Engineer: The target is an Hpt domain-containing protein from Clostridia.

Target sequence: MEKAKLTVAGVNLHSGMERFMNNEGLYETFLLKFPRDLNMERLRQALAEEEASLAFRVAHTLLGIAANLSMESLYEVLRPATEALREGNIALAKKLMPRVEEAYLLIIEALK

Starting minibinder: SAEEAIRRLDRLLDEAEEIAERLKKGGKKEDLEEYKKEFISILEKMDDILDEYDEDLSDEEYSEFMNAIFSVLSRFYKVIKALEQ

Computed backbone of the complex, before any changes:
Amino acid sequence: MEKAKLTVAGVNLHSGMERFMNNEGLYETFLLKFPRDLNMERLRQALAEEEASLAFRVAHTLLGIAANLSMESLYEVLRPATEALREGNIALAKKLMPRVEEAYLLIIEALK
Amino acid sequence: SAEEAIRRLDRLLDEAEEIAERLKKGGKKEDLEEYKKEFISILEKMDDILDEYDEDLSDEEYSEFMNAIFSVLSRFYKVIKALEQ
Repeated sequence: MEKAKLTVAGVNLHSGMERFMNNEGLYETFLLKFPRDLNMERLRQALAEEEASLAFRVAHTLLGIAANLSMESLYEVLRPATEALREGNIALAKKLMPRVEEAYLLIIEALK
Repeated sequence: SAEEAIRRLDRLLDEAEEIAERLKKGGKKEDLEEYKKEFISILEKMDDILDEYDEDLSDEEYSEFMNAIFSVLSRFYKVIKALEQ
């Protein structure tokens, strides 16, 4: 895990440490579990199948995980996509997904 | 077994929730560090179980427990922030 890459990927390490009671090891342990999270894959699938309700629930879950891990860049690009899906607007959500994917993949790369 | 992991994780999630409630209802600012240590210990135990039973849990079960852990952590953090103000 490279902290400089995480910062470039938009992870706020200071805020994340605070959320984990300033226990760096614990925060890093839970950060390293993020690549196993299924919600990004599930979001891709739900959008491909045009299942707006499922896509919203999955996006909202991923948004909460990003908040808890202080993945601020991912959170900010995912939030408007999540709102579009709350309204059933799959077309807008799909239009926003390239930025969501970019933010997500930077985090995954940084956690390798 | 997955059943054993689920039972142990459910008990630990209940314990984490109880710590958050005790702090919320009657915790004092001077006791915060002890509450944090207790909560951290529970998170560490849950992490150990997730690692120990990694191959026994389905991806769905693993994801659901991670979501639950983050939910209780978020609630505990909010109580901490309220007492620190």

Analyst: All structures and binding effects here are computed estimates, untested by experiment.

Engineer: Consider the binder swap Tyr77→Trp. Does it raise, lower, or preserve predicted binding?

Analyst: It preserves predicted binding. On the binder's third helix, tyrosine rests against the target's Glu18 and Arg19, while tryptophan keeps only Arg19. The bigger ring brings no evident advantage, so the starting sequence remains the working design.

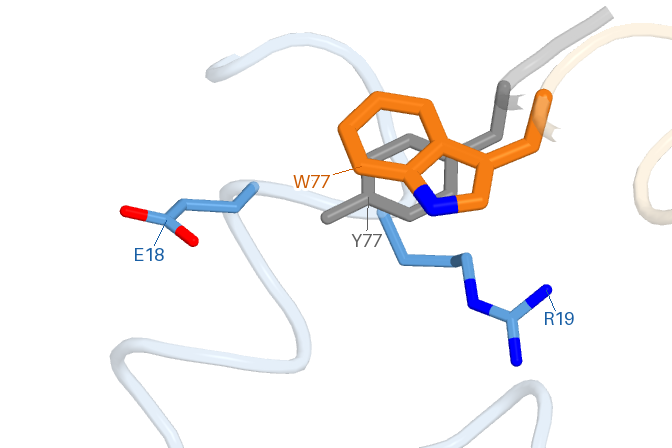
Tyr77→Trp beside target Glu18 and Arg19, with the old side chain gray, the new one orange and target residues blue. Each close-up shows one of several predicted models, with close polar atoms joined by dashes; the text counts only contacts that most of the models share.

Engineer: Would Asp48→Lys + Asp59→Lys + Ser74→Asp damage the interface?

Analyst: No, it likely benefits binding, and this becomes the working design. Binder position 48 has no lasting contact either way. Lys59 gives up a salt bridge to target Arg36 and only grazes Leu38. Ser74 merely brushed target Asn68, whereas Asp74 pairs with Arg19. That new charge pair may help, but the swaps arrive together, so none can take the credit.

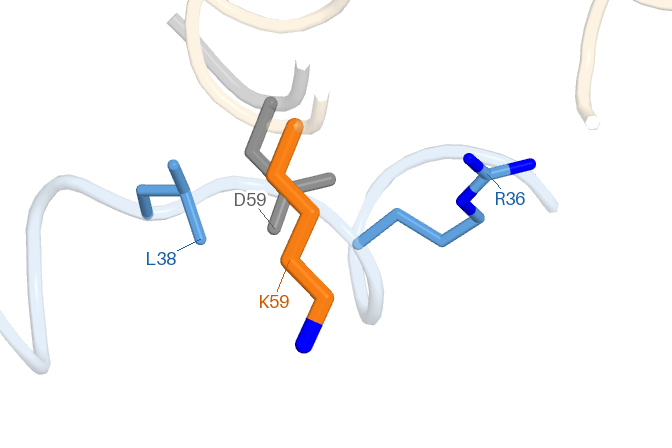
Asp59→Lys with target Arg36 and Leu38.

Engineer: In what direction, if any, would Asp47→Ser move binding?

Analyst: The prediction stays put, and so does the working design. On the binder's second helix, Asp47 hydrogen-bonds to target Thr29, lies against Phe30 and forms a salt bridge with Lys33. Serine loses Thr29 but keeps Phe30 and hydrogen-bonds to Lys33, suggesting the charge is dispensable.

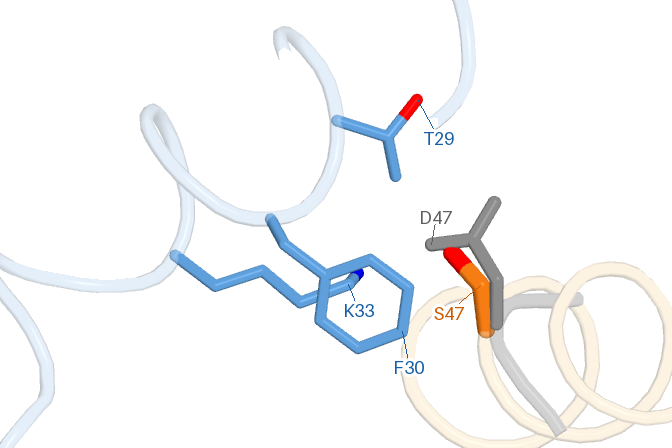
Asp47→Ser with target Thr29, Phe30 and Lys33.

Engineer: Does Asp47→Phe + Asn67→Tyr + Tyr77→Glu leave binding intact?

Analyst: No, predicted binding is badly impaired, and the swaps are dropped. Phe47 covers target Thr29, Phe30 and Lys33 but cannot make aspartate's polar bonds. Asn67, on the third helix, hydrogen-bonded to target Asn39 and touched Thr61; tyrosine finds no stable partner. Glu77 still leans on target Arg19. Lost polar bonds are a plausible cause, though no swap is isolated.

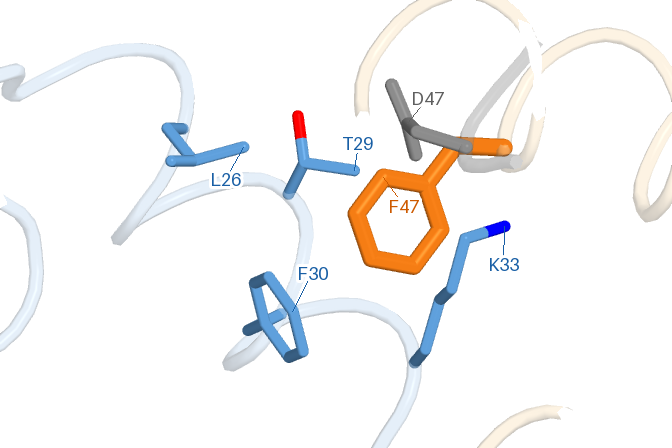
Asp47→Phe with target Leu26, Thr29, Phe30 and Lys33.

Engineer: Compared with the working design, does Phe39→Tyr + Tyr62→Met + Tyr77→Arg improve binding?

Analyst: No, modeled binding declines sharply, so the working design stands. Binder position 39 keeps its contact with target Met21. Met62 loses the packing that tyrosine had against target Arg36, and Arg77 puts a positive charge beside the target's positive Arg19. Either the lost packing or the repulsion could contribute.

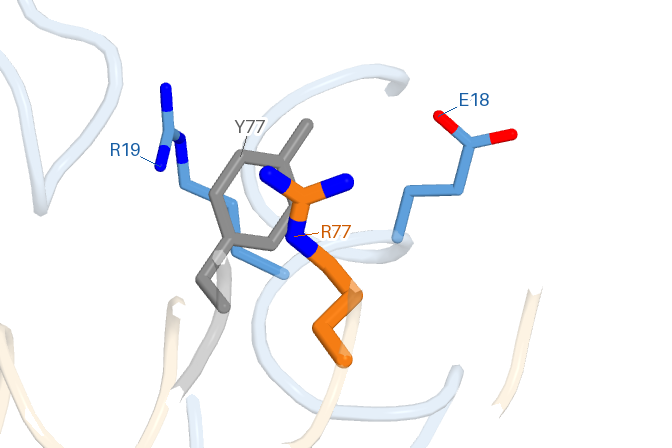
Tyr77→Arg with target Glu18 and Arg19.

Engineer: Consider Leu50→Gln + Asn67→Tyr + Phe76→Leu. Is binding raised, lowered, or preserved?

Analyst: It is greatly lowered in the prediction, and nothing carries forward. Gln50, on the second helix, adds a hydrogen bond to target Lys33, but binder Asp51 loses its salt bridge to that lysine. Tyr67 touches target Thr61 without bonding to Asn39, and the smaller Leu76 no longer reaches Met21. Tyr67 has now appeared in two large declines, which makes it a suspect without settling the matter.

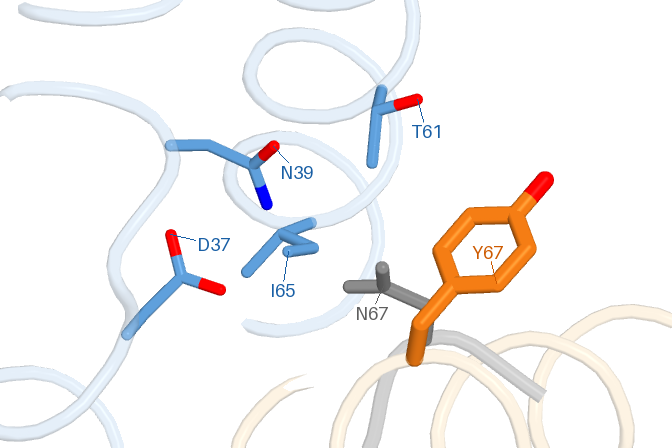
Asn67→Tyr with target Asp37, Asn39, Thr61 and Ile65.

Engineer: Can you tell me whether Lys59→Glu + Phe70→Tyr + Lys81→Ile damages the interface?

Analyst: No, binding likely holds, leaving the working design unchanged. Glu59 restores the salt bridge to target Arg36, while Ile81 forfeits lysine's bridge to Glu18, so these may offset each other. Like phenylalanine, Tyr70 nestles among target Phe30, Ile65, Asn68 and Leu69, a largely nonpolar patch that seems to accept either ring.

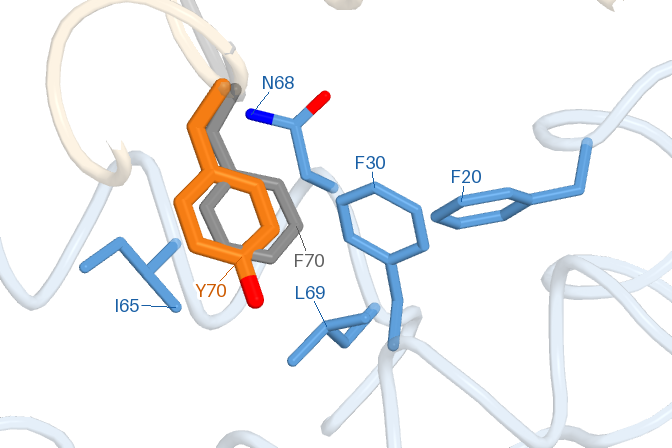
Phe70→Tyr with target Phe20, Phe30, Ile65, Asn68 and Leu69.

Engineer: Which way, if any, would Asp47→Asn move binding?

Analyst: Neither way, by the prediction, so Asp47 stays. Asparagine behaves like serine, releasing target Thr29, keeping Phe30 and replacing the Lys33 salt bridge with a hydrogen bond. A neutral polar group again appears sufficient.

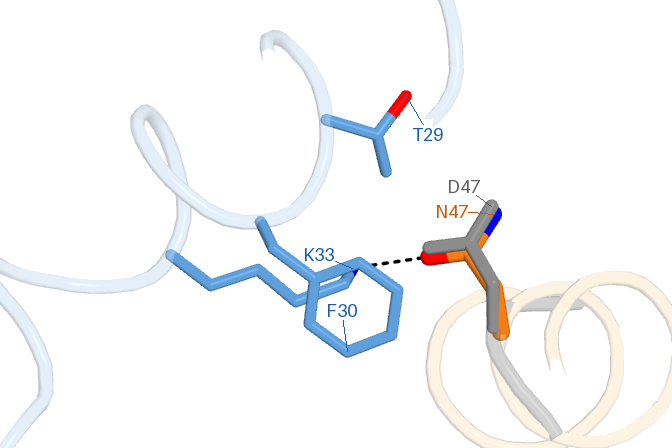
Asp47→Asn with target Thr29, Phe30 and Lys33.

Engineer: Does Ile40→Gln leave binding intact?

Analyst: Yes, predicted binding is essentially untouched, and the swap is not adopted. Glutamine keeps isoleucine's contacts from the second helix to target Met21 and Leu26 and adds a hydrogen bond to Asn23 in a loop. Binder Asp47 meanwhile loses its bond to target Thr29, so an added hydrogen bond need not mean a net gain.

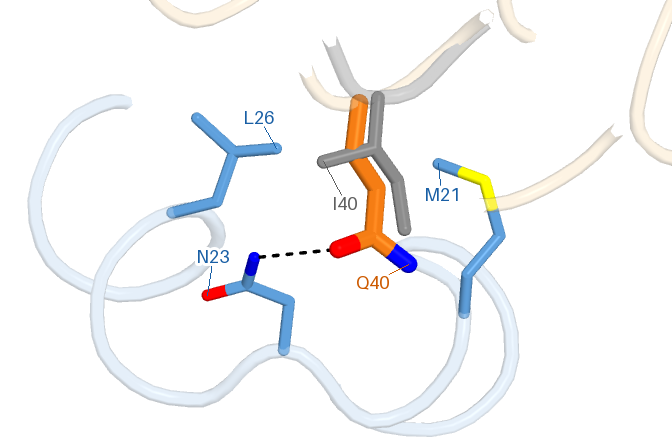
Ile40→Gln with target Met21, Asn23 and Leu26.

Engineer: Against the working design, does Met66→Leu improve binding?

Analyst: Yes, predicted binding improves, and Leu66 joins the working design. From the third helix, methionine packed against target Phe30 and Lys33; leucine keeps both and reaches Asp37. Nearby, binder Tyr62 gains contact with target Lys33, Ser63 hydrogen-bonds to the backbone of target Leu38, and Asn67 bonds to target Asp37. The branched, less flexible side chain may seat this stretch of helix more snugly.

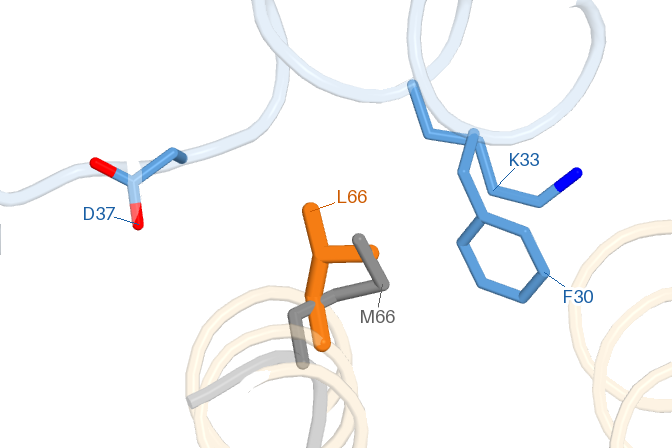
Met66→Leu with target Phe30, Lys33 and Asp37.

Engineer: Consider Phe39→Leu + Leu43→Met + Glu44→Pro. Does it raise, lower, or preserve binding?

Analyst: It lowers predicted binding, so it is set aside. Leu39 still meets target Met21, Met43 adds Phe30 to its Leu26 contact, and Pro44 rests on Leu26, which glutamate only skimmed. Those contacts don't explain the decline. Proline lacks the backbone hydrogen a helix needs and may distort the second helix, though it is not tested alone.

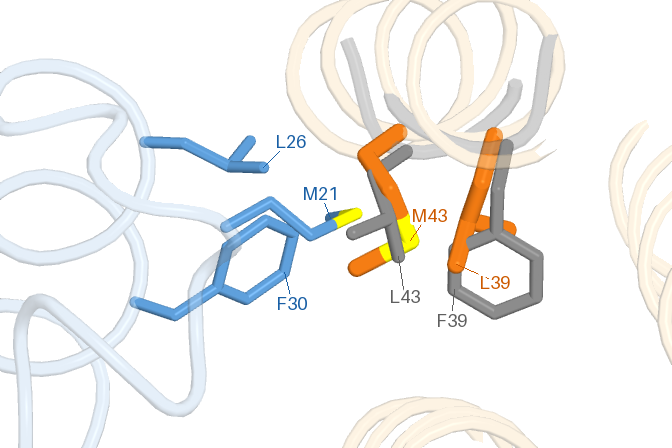
Leu43→Met and Phe39→Leu with target Met21, Leu26 and Phe30.

Engineer: Would Leu50→Glu damage the interface?

Analyst: Yes, binding likely suffers severely, and Leu50 stays. Leucine lay along target Lys33, whereas glutamate forms salt bridges with Lys33 and Arg36. However, binder Asp51 loses its own bridge to that lysine, and Asp47 lets go of target Phe30 and its bond to Thr29. The lysine's hydrocarbon stem probably prefers nonpolar cover, and another acid may compete with those already around it.

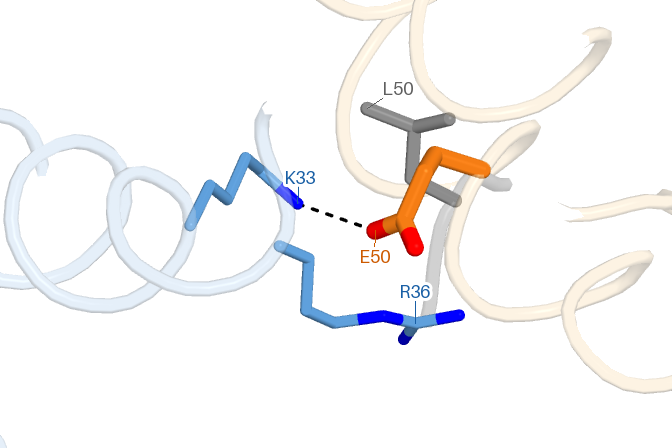
Leu50→Glu with target Lys33 and Arg36.

Engineer: In what direction, if any, would Asp51→Tyr + Tyr62→Asp + Leu66→Gln move binding?

Analyst: Steeply downward in the prediction, so the working design is retained. Tyr51 loses the salt bridge to target Lys33, Asp62 loses the ring's packing on Lys33 and Arg36, and Gln66 keeps Lys33 but leaves Phe30 and Asp37. Together they strip much of the cover from this region, which probably accounts for the fall.

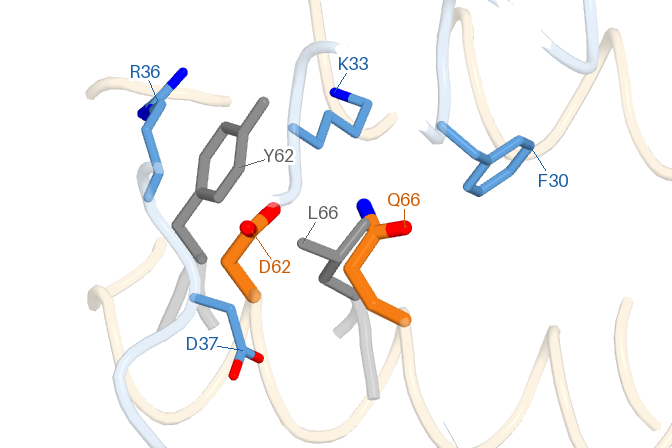
Leu66→Gln and Tyr62→Asp with target Phe30, Lys33, Arg36 and Asp37.

Engineer: Does Leu50→Phe + Asn67→Asp + Phe70→Asp leave binding intact?

Analyst: No, it impairs modeled binding and is not kept. Phe50 still lies on target Lys33. Asp67 keeps the bond to target Asn39 but faces a like charge at Asp37, formerly a hydrogen-bond partner. Asp70 adds a bond to target Asn68 yet abandons Phe30 and Leu69. Repulsion and lost nonpolar packing are both reasonable explanations.

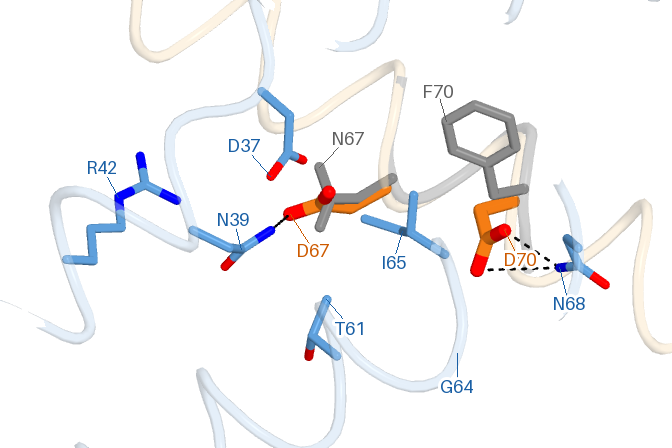
Phe70→Asp and Asn67→Asp with target Asp37, Asn39, Ile65 and Asn68.

Engineer: Relative to the working design, does Leu50→Phe + Phe70→Trp + Asp74→Val improve binding?

Analyst: No, predicted binding declines, and the working design stands. Phe50 keeps target Lys33, though binder Asp51 again loses its bridge there. Trp70 shifts toward target Lys33 and Phe34, giving up Phe30 and Asn68, perhaps because it is too bulky. Val74 trades the salt bridge with target Arg19 for contact with Asn68. The blame cannot be divided among them.

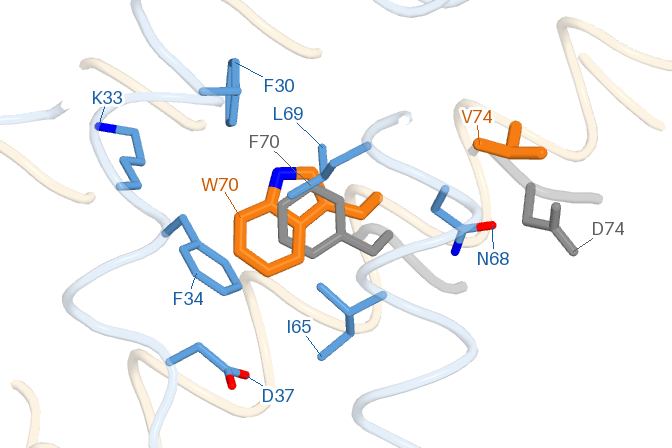
Phe70→Trp and Asp74→Val with target Phe30, Lys33, Phe34, Ile65, Asn68 and Leu69.

Engineer: Consider Ile40→Met + Asn67→His + Asp74→His. Is binding raised, lowered, or preserved?

Analyst: It is preserved in the prediction, so nothing changes. Met40 extends beyond target Met21 to Phe20, Asn23 and Leu26. His67 exchanges hydrogen bonds with target Asp37 and Asn39 for packing on Thr61 and Ile65, and His74 leaves Arg19 for Asn68. The new packing may compensate, and the original polar links do not appear indispensable.

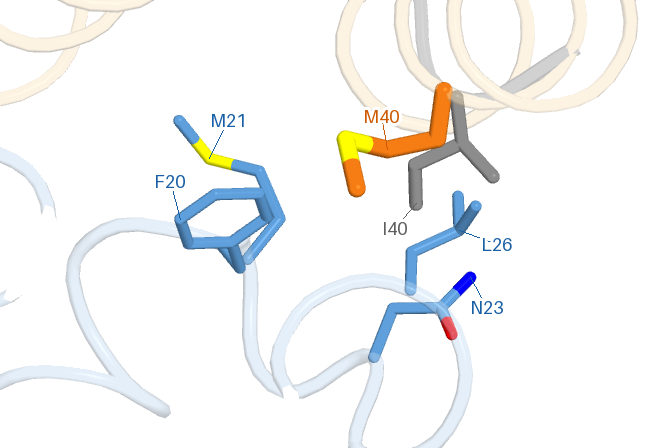
Ile40→Met with target Phe20, Met21, Asn23 and Leu26.

Engineer: Would Asp47→Glu + Glu60→Tyr + Tyr77→Asn damage the interface?

Analyst: No, binding likely holds, and the working design stays. Glu47 reproduces aspartate's bonds to target Thr29 and Lys33. Tyr60 settles on target Leu38, which glutamate only grazed, and Asn77 stays against Arg19 while bonding to its backbone. Binder Lys81 loses its bridge to target Glu18, so gains and losses may balance.

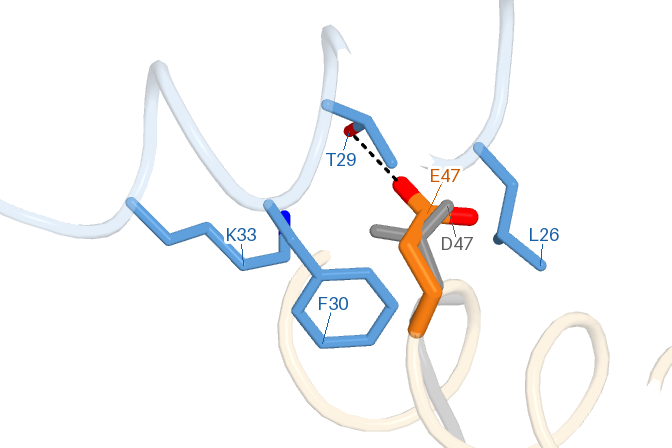
Asp47→Glu with target Leu26, Thr29, Phe30 and Lys33.

Engineer: Which way, if any, would Ile80→Phe move binding?

Analyst: Predicted binding stays put, and Ile80 remains. Near the end of the third helix, either side chain touches target Met21, and the larger ring finds no additional partner.

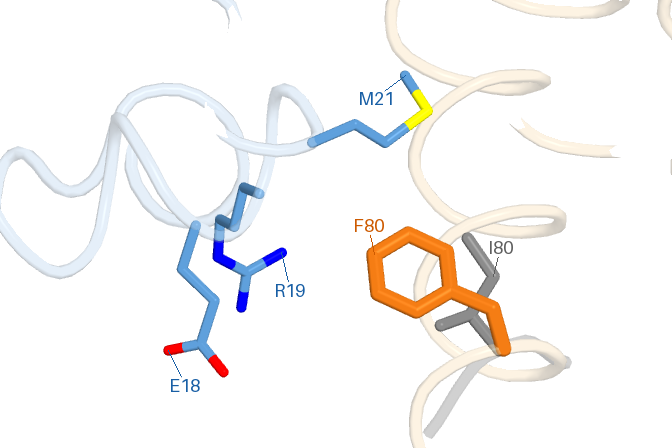
Ile80→Phe with target Glu18, Arg19 and Met21.

Engineer: Which design is best overall?

Analyst: The one carrying Asp48→Lys + Asp59→Lys + Ser74→Asp + Met66→Leu, predicted to bind far better than the start, with a confidently modeled interface.

Final sequence: SAEEAIRRLDRLLDEAEEIAERLKKGGKKEDLEEYKKEFISILEKMDKILDEYDEDLSKEEYSEFLNAIFSVLDRFYKVIKALEQ

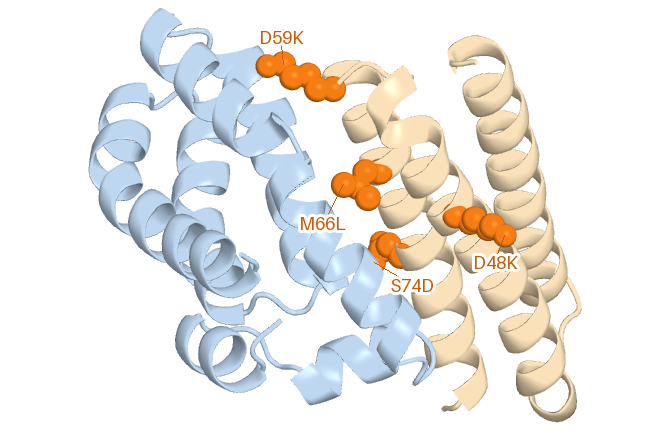
The final complex, with the target pale blue, the binder pale orange and side chains that differ from the start as orange spheres.

Engineer: What does this target want from a binder?

Analyst: The predictions favor nonpolar cover around target Phe30 and Lys33. Single swaps support binder Leu66 over methionine and Leu50 over glutamate. Combined swaps suggest keeping Tyr62 against target Lys33 and Arg36, and phenylalanine or tyrosine at binder position 70 against target Phe30, Ile65 and Leu69. Binder Phe39, Ile40, Phe76 and Ile80 surround target Met21, with some latitude at 40 and 80.

Polar partners complete the modeled interface. Binder Asp51, Asp54 and Asp74 pair with target Lys33, Arg36 and Arg19 respectively, while binder Asn67 bonds to target Asp37 and Asn39. Binder position 47 accepts several polar side chains.

The predictions argue most clearly against glutamate at binder position 50, despite its salt bridges. Less certainly, since these come in combinations, they disfavor like charges beside target Arg19 or Asp37, proline within the second helix, and, on the binder, phenylalanine at 47, tyrosine at 67, and aspartate or tryptophan at 70.